The target was an HPt domain-containing protein from Arthrobacter sp. MYb227. Its site was a mostly helical surface, with acidic and other polar residues bordering a hydrophobic patch. The binder was a 117-residue nanobody, and both chains are numbered sequentially, without an antibody numbering scheme.

Target sequence: MGYLIMSFSPENVSMAMSTGALDSMVCPGTLDKLAEDLGDEYTSRFVMQFCAMLPTRLSRLEEAMRGINSVAGQDAALSLKSGAFMAGATALAELAEALFRAFRDGLFDHLSELINRAREIGLRSIQILSNRFNE

Starting binder sequence: QVQLQESGGGLVQPGGSLRLSCAASGFIFDYFQMRWYRQAPGEEREFVAFILLSIDVTNYADSVKGRFTISRDNGKNTLYLQMNSLKPEDTAVYFCVAVKTRRNKSWGQGTQVTVSS

Backbone model:
Amino acid sequence: MGYLIMSFSPENVSMAMSTGALDSMVCPGTLDKLAEDLGDEYTSRFVMQFCAMLPTRLSRLEEAMRGINSVAGQDAALSLKSGAFMAGATALAELAEALFRAFRDGLFDHLSELINRAREIGLRSIQILSNRFNE
Amino acid sequence: QVQLQESGGGLVQPGGSLRLSCAASGFIFDYFQMRWYRQAPGEEREFVAFILLSIDVTNYADSVKGRFTISRDNGKNTLYLQMNSLKPEDTAVYFCVAVKTRRNKSWGQGTQVTVSS
Repeated sequence: MGYLIMSFSPENVSMAMSTGALDSMVCPGTLDKLAEDLGDEYTSRFVMQFCAMLPTRLSRLEEAMRGINSVAGQDAALSLKSGAFMAGATALAELAEALFRAFRDGLFDHLSELINRAREIGLRSIQILSNRFNE
Repeated sequence: QVQLQESGGGLVQPGGSLRLSCAASGFIFDYFQMRWYRQAPGEEREFVAFILLSIDVTNYADSVKGRFTISRDNGKNTLYLQMNSLKPEDTAVYFCVAVKTRRNKSWGQGTQVTVSS
């Protein structure tokens, strides 16, 4: 099953960014609700931790790809998805789901492009969340 | 409580360069990000650039992309703004800001940058 690549093709991501669909890349209300529920200090630490962990989570995906390790890759993808979803990084969470399925289904030839895409989307998501939450 | 001191402002001709510094006194490990803002006379402050303290991710206002670079010194609690290809429109007081939360920010006093023939 190679369907996951079609959901996150370079054209789909590029078109969303070029048409100004950055609002759909993140859900800004997610962190606002967290701040209402748990306060600014908790929410600031959560965002800091999400940002700080992103390089490590991406590295785990790369290591699993290089080691052809389906179980480690699935675990790393679910960890990324969970953190991204809680932060409101909805596009990154969807991409993490695609990575999970690719590892599960043994589609290792597609992982390098998906991981590179996750790095690009993750960076932009952090920039958006960090700027809008502090405005 | 962090205190911030900017330096490096001055008068420069169009096309020139300046490097601003912001020395932070105090412990910034639990701060979220550092930012530069600027304010021209009679205008509201506008965002220039930020850097996240956890992973050095940066972002810029569209008006300065490709010309300005934000960075920091790992060992000295110092934030920098390298400003190249300066234009008269860049004339402003530049402020360094440390952000702990959206409602907890520390501001420097500002440094004047003037771009004029």

All structures and outcomes were computed, and none was confirmed by experiment. Each design was made from the best one so far, called the parent, and compared with it. Only an improvement replaced the parent.

The first design changed binder Phe50 to Trp and Ser54 to Gly, both in CDR2. Phe50 had rested against target Gln127, Ser130 and Asn131, and Ser54 against target Ala52. Together, the changes were expected to lower affinity sharply. No reliable binding pose emerged. The larger ring may have crowded the helix, or glycine may have loosened the loop, but the effects could not be separated.

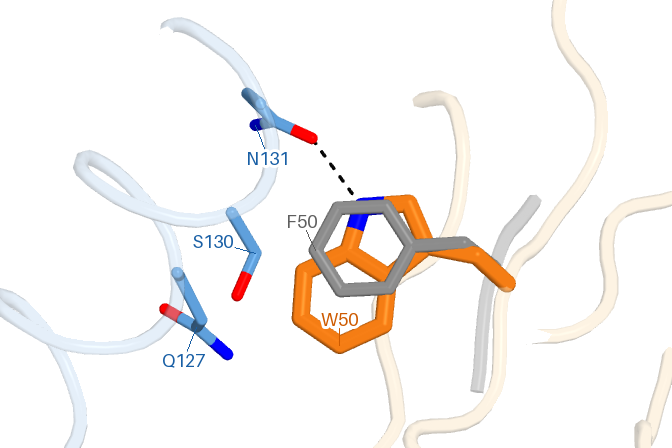
Binder Phe50 (gray) changed to Trp (orange), with target Gln127, Ser130 and Asn131 (blue). The close-ups each come from a single predicted structure, whose polar contacts are dashed; the text follows the consensus of the predictions, so the two can differ.

The next design changed binder Val57 to Tyr in CDR2 and Thr101 to Val in CDR3. Val57 had touched target Leu123, while Thr101 had met target Asp40, Glu41 and Ser44. With this pair introduced, predicted affinity fell steeply. The binder could not be placed with confidence. Tyrosine was perhaps too bulky, or valine poorly suited to polar neighbors.

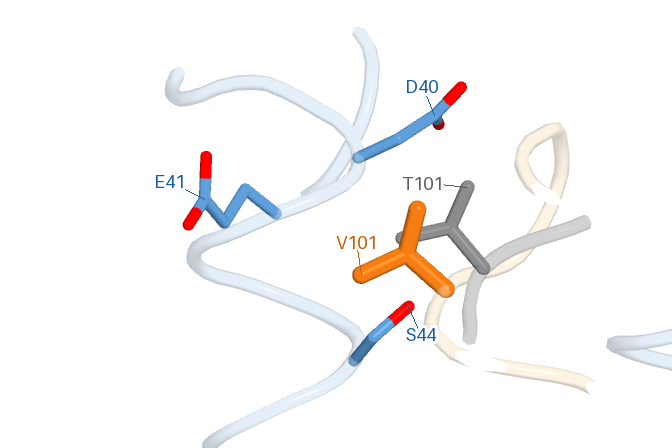
Binder Thr101 to Val, with target Asp40, Glu41 and Ser44.

Binder Thr101 was then changed to Asn, and its CDR3 neighbor Arg102 to Leu. The arginine had formed salt bridges with target Asp32 and Asp40 and lain against Phe133 and Asn134. The modelled hold on the target was looser. Leu102 contacted target Thr43 and Phe133 and made a backbone hydrogen bond to Ser44, while Asn101 only grazed the surface. Binder Lys100 lost its backbone bond to target Ser44. Removing a positive charge from an acidic patch was a plausible cost, though it was not tested alone.

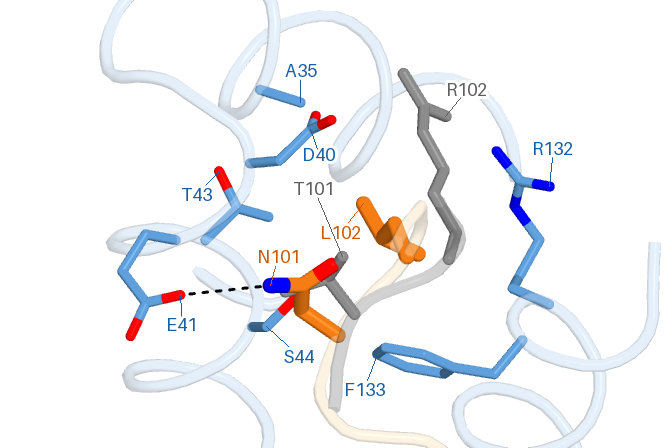
Binder Arg102 to Leu and Thr101 to Asn, with target residues including Asp40, Thr43, Ser44 and Phe133.

A single change, binder Phe50 to His, put a smaller, polar ring where phenylalanine had met target Gln127, Ser130 and Asn131. In the prediction, this mutant looked like a large step backward. It had no dependable pose, which suggested that being aromatic was not enough at this position.

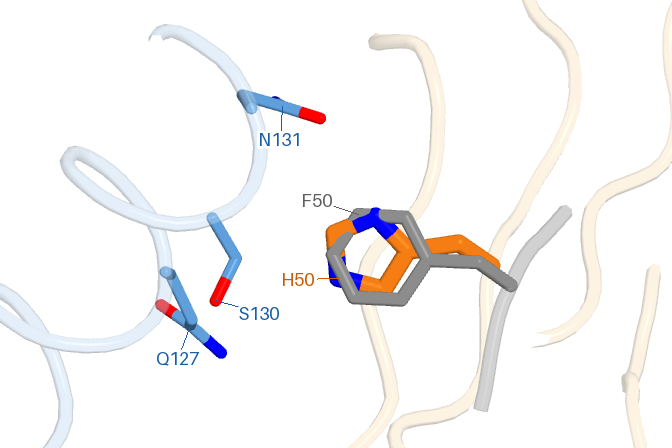
Binder Phe50 to His, with target Gln127, Ser130 and Asn131.

Another design changed binder Thr101 to His and Arg102 to Lys, two residues that had both contacted target Asp40. The pair was expected to lower affinity. His101 lay against target Asp40 and Glu41, and Lys102 against target Asp40 and Phe133, but neither of the arginine's salt bridges survived. Lysine kept the charge yet may have lacked the reach and hydrogen-bonding geometry of arginine. The histidine could also have contributed.

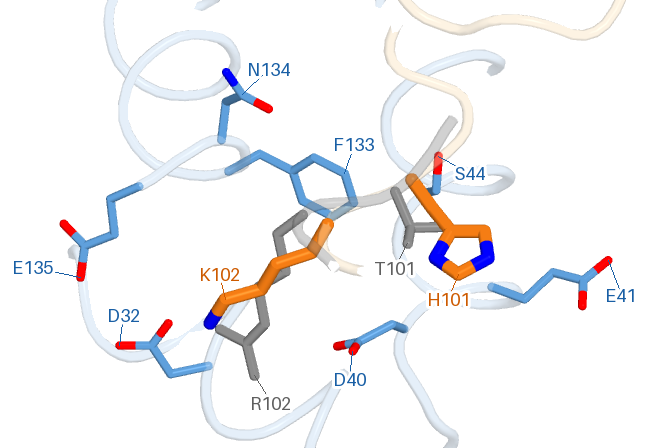
Binder Arg102 to Lys and Thr101 to His, with target residues including Asp32, Asp40, Glu41 and Phe133.

Binder Arg102 to Lys was next combined with Gln33 to Leu in CDR1, where the glutamine had hydrogen-bonded to the backbone of target Ser130. With both introduced, computed affinity fell greatly, and the arrangement of the complex became uncertain. A leucine side chain cannot make that hydrogen bond, so the design may have weakened two polar anchors at once.

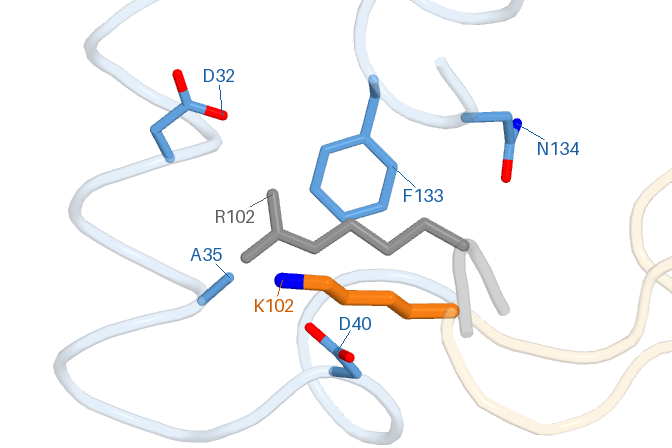
Binder Arg102 to Lys, laid onto the parent's pose, with target Asp32, Ala35, Asp40, Phe133 and Asn134.

Binder Phe50 to Asn placed a small amide where the ring had covered target Gln127, Ser130 and Asn131. The predicted hold was looser. Asn50 hydrogen-bonded to target Ser130, and binder Leu52 gained a contact with target Ile126, but these apparently did not repay the loss of the ring's broad packing. The new bond may explain why asparagine cost less than histidine.

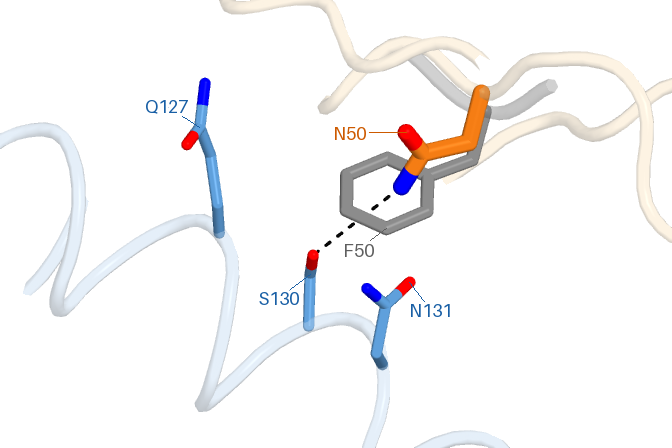
Binder Phe50 to Asn, with target Gln127, Ser130 and Asn131.

Nearby in CDR2, binder Leu52, which had sat against target Cys51 and Ser130, was changed to Phe. As modelled, the mutant looked like a major setback. No convincing pose was found. The leucine lay between two helical stretches of the target, where there was probably too little room for a rigid ring.

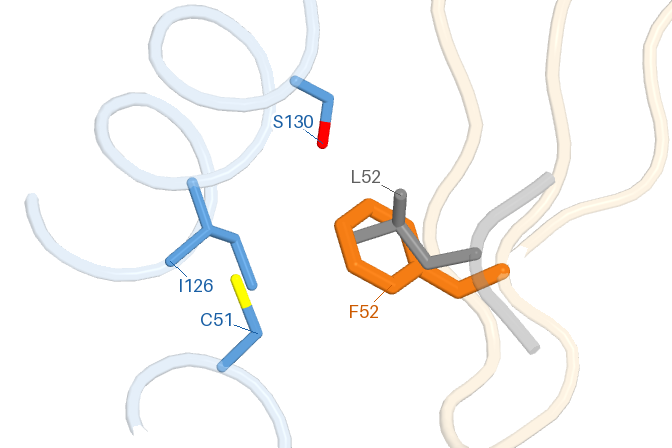
Binder Leu52 to Phe, with target Cys51, Ile126 and Ser130.

The following design changed binder Tyr31 to Asn and Arg102 to Ile. Tyr31, in CDR1, had only brushed target Met48, whereas Arg102 had paired with the two target aspartates. The changes were expected to lower affinity severely, and they left the binder's placement in doubt. Isoleucine cannot form salt bridges, which offered a likely explanation, although a role for the tyrosine could not be excluded.

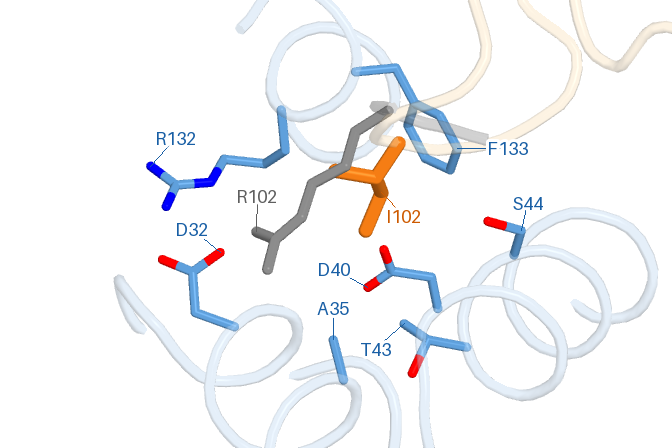
Binder Arg102 to Ile, with target residues including Asp32, Asp40 and Phe133.

Binder Asn59 was changed to Asp in CDR2, together with Arg103 to Asn in CDR3. Asn59 had touched target Gln127, and Arg103 had formed a salt bridge with target Asp40. With these introduced, predicted affinity rose. Asp59 kept the Gln127 contact and added a salt bridge to target Arg124, while Asn103 held Asp40 through a hydrogen bond. Binder Val99 came against target Asn134, and binder Lys100 lost its backbone bond to target Ser44. The new charge pair was a plausible source of the gain, but neither change was made alone. This design became the parent.

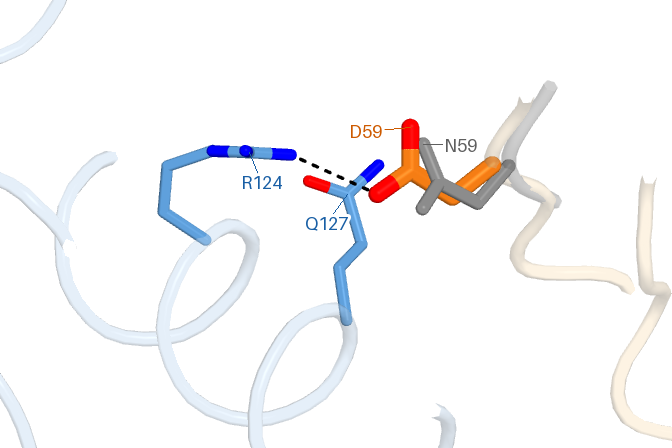
Binder Asn59 to Asp, with target Arg124 and Gln127.

In the new parent, binder Arg35 of CDR1 was changed to Tyr. The arginine had hydrogen-bonded to target Asn131. The computed hold on the target was much looser, and no pose could be trusted. A stiff, neutral ring presumably could not stand in for the long, charged side chain.

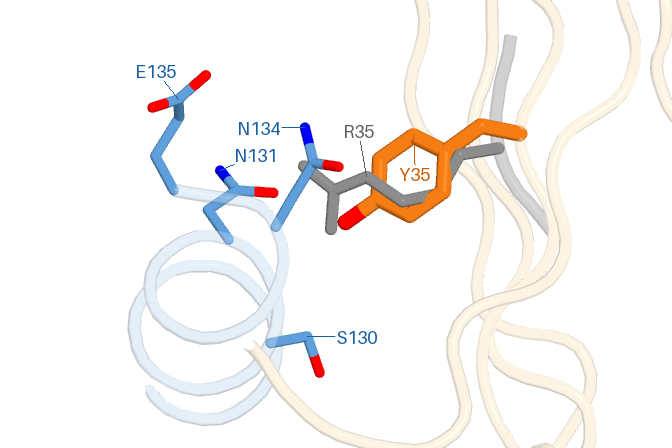
Binder Arg35 to Tyr, with target Ser130, Asn131, Asn134 and Glu135.

Binder Phe32 to Met altered the CDR1 residue that had lain on target Val47, Met48, Ser130 and Asn134. In the prediction, this mutant looked like an improvement. Met32 retained target Val47, Met48 and Asn134 and exchanged Ser130 for Ser44. A flexible nonpolar chain may have followed the contours of the hydrophobic patch better than a flat ring. The change was carried forward.

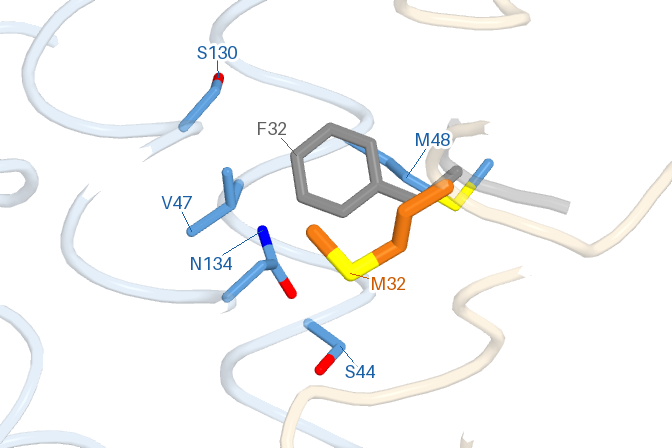
Binder Phe32 to Met, with target Ser44, Val47, Met48, Ser130 and Asn134.

Binder Leu52, which in this parent rested on target Cys51, was then changed to Ile. The change was expected to raise affinity. Ile52 met both Cys51 and Ser130 of the target, and binder Met32 reached target Phe133. Some polar links disappeared: the hydrogen bonds from binder Gln33 and Lys105 to the target backbone, and a salt bridge between binder Arg35 and target Glu135. A side chain of the same size but different branching seemed to fit well enough to outweigh those losses. Ile52 joined the parent.

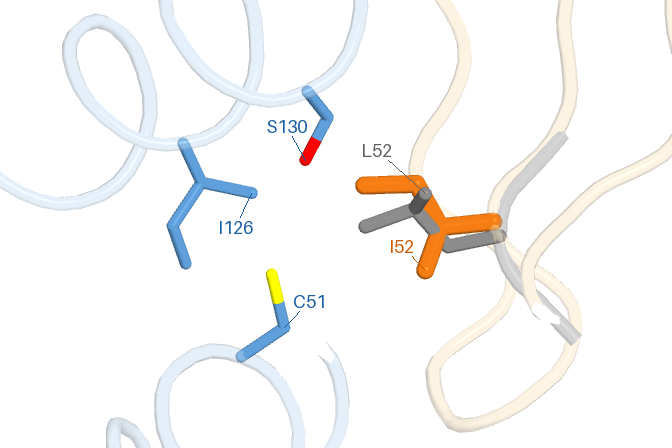
Binder Leu52 to Ile, with target Cys51, Ile126 and Ser130.

In CDR3, binder Lys105 was changed to Phe. The lysine had by now made only glancing contact with target Asn134 and Glu135. With phenylalanine introduced, modelled affinity fell sharply, and the complex had no settled arrangement. Such light contacts did not explain so large a loss, although a positive charge near the target's acidic C-terminus may have mattered.

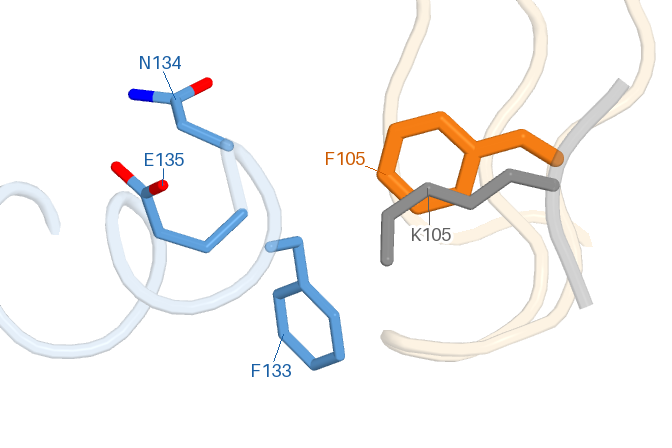
Binder Lys105 to Phe, with target Phe133, Asn134 and Glu135.

Binder Arg35 to Gln put a shorter, neutral side chain in place of the one that had hydrogen-bonded to target Asn131. The predicted hold was far looser, with no reliable pose. Glutamine, like tyrosine, can donate a hydrogen bond, so the two results together suggested that this position depended on the charge or geometry of arginine.

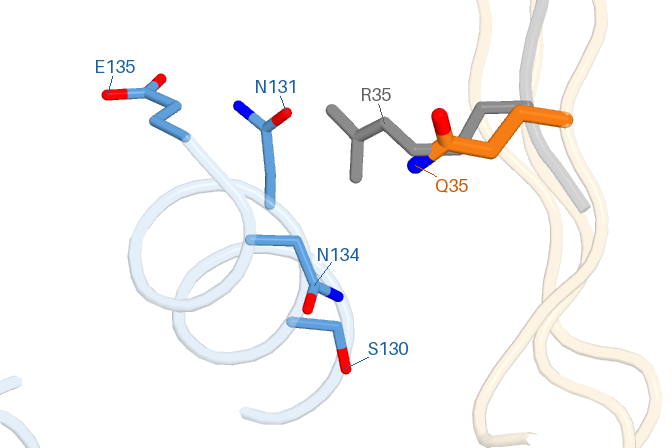
Binder Arg35 to Gln, with target Ser130, Asn131, Asn134 and Glu135.

Binder Phe29 was changed to Ser in CDR1, and Asn103 back to Arg. Phe29 had made no lasting target contact, while Asn103 had touched and hydrogen-bonded to target Asp40. As computed, the mutant looked like a wash, and the parent was kept. Ser29 skimmed target Met48, and Arg103 restored its salt bridge with Asp40. Binder Lys100 and Thr101 regained contacts, but binder Met32 lost target Phe133. Position 103 therefore seemed to accept either residue, which hinted that Asp59 had supplied the earlier gain.

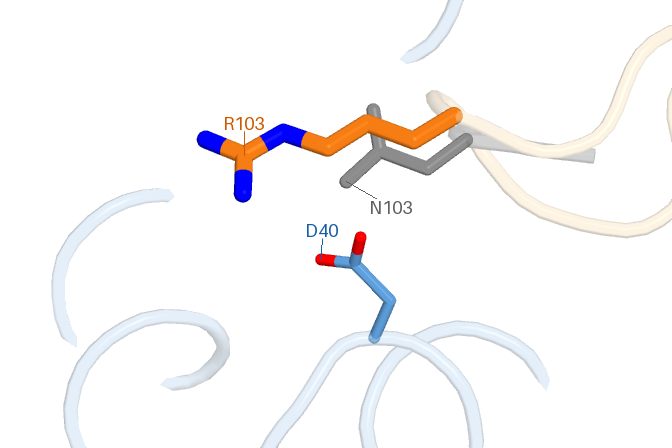
Binder Asn103 to Arg, with target Asp40.

The best design overall carried Phe32 to Met, Leu52 to Ile, Asn59 to Asp and Arg103 to Asn. It was predicted to bind far better than the starting nanobody, and its interface was modelled with confidence.

Final binder sequence: QVQLQESGGGLVQPGGSLRLSCAASGFIFDYMQMRWYRQAPGEEREFVAFIILSIDVTDYADSVKGRFTISRDNGKNTLYLQMNSLKPEDTAVYFCVAVKTRNNKSWGQGTQVTVSS

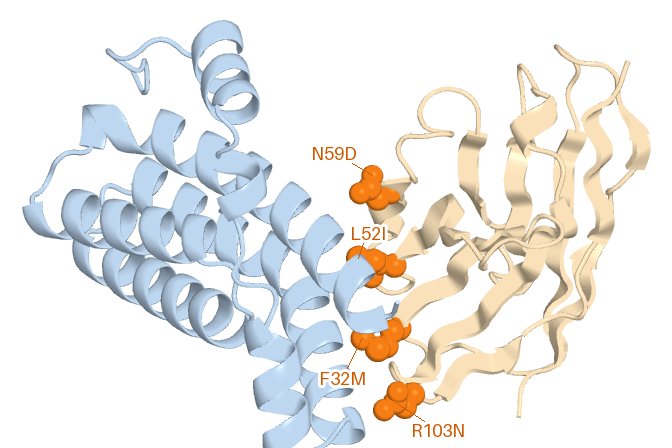
The final complex, with the target in pale blue, the binder in pale orange and the side chains that differ from the start as orange spheres.

At the center of the interface, the predictions favored nonpolar side chains of closely matched size. These were a flexible methionine at binder position 32 over target Val47 and Met48, phenylalanine at 50 across target Gln127, Ser130 and Asn131, and isoleucine at 52 between target Cys51 and Ser130. Around that core, they favored complementary charged and polar groups: binder Arg102 for target Asp32 and Asp40, binder Asp59 for target Arg124, binder Arg35 for target Asn131, and either Asn or Arg at binder position 103 for target Asp40. The evidence for positions 59, 102 and 103 came only from paired changes. The predictions argued against a small or polar residue at binder position 50, an aromatic ring at 52 or in place of Lys105, and the replacement of Arg35 or, less certainly, Arg102.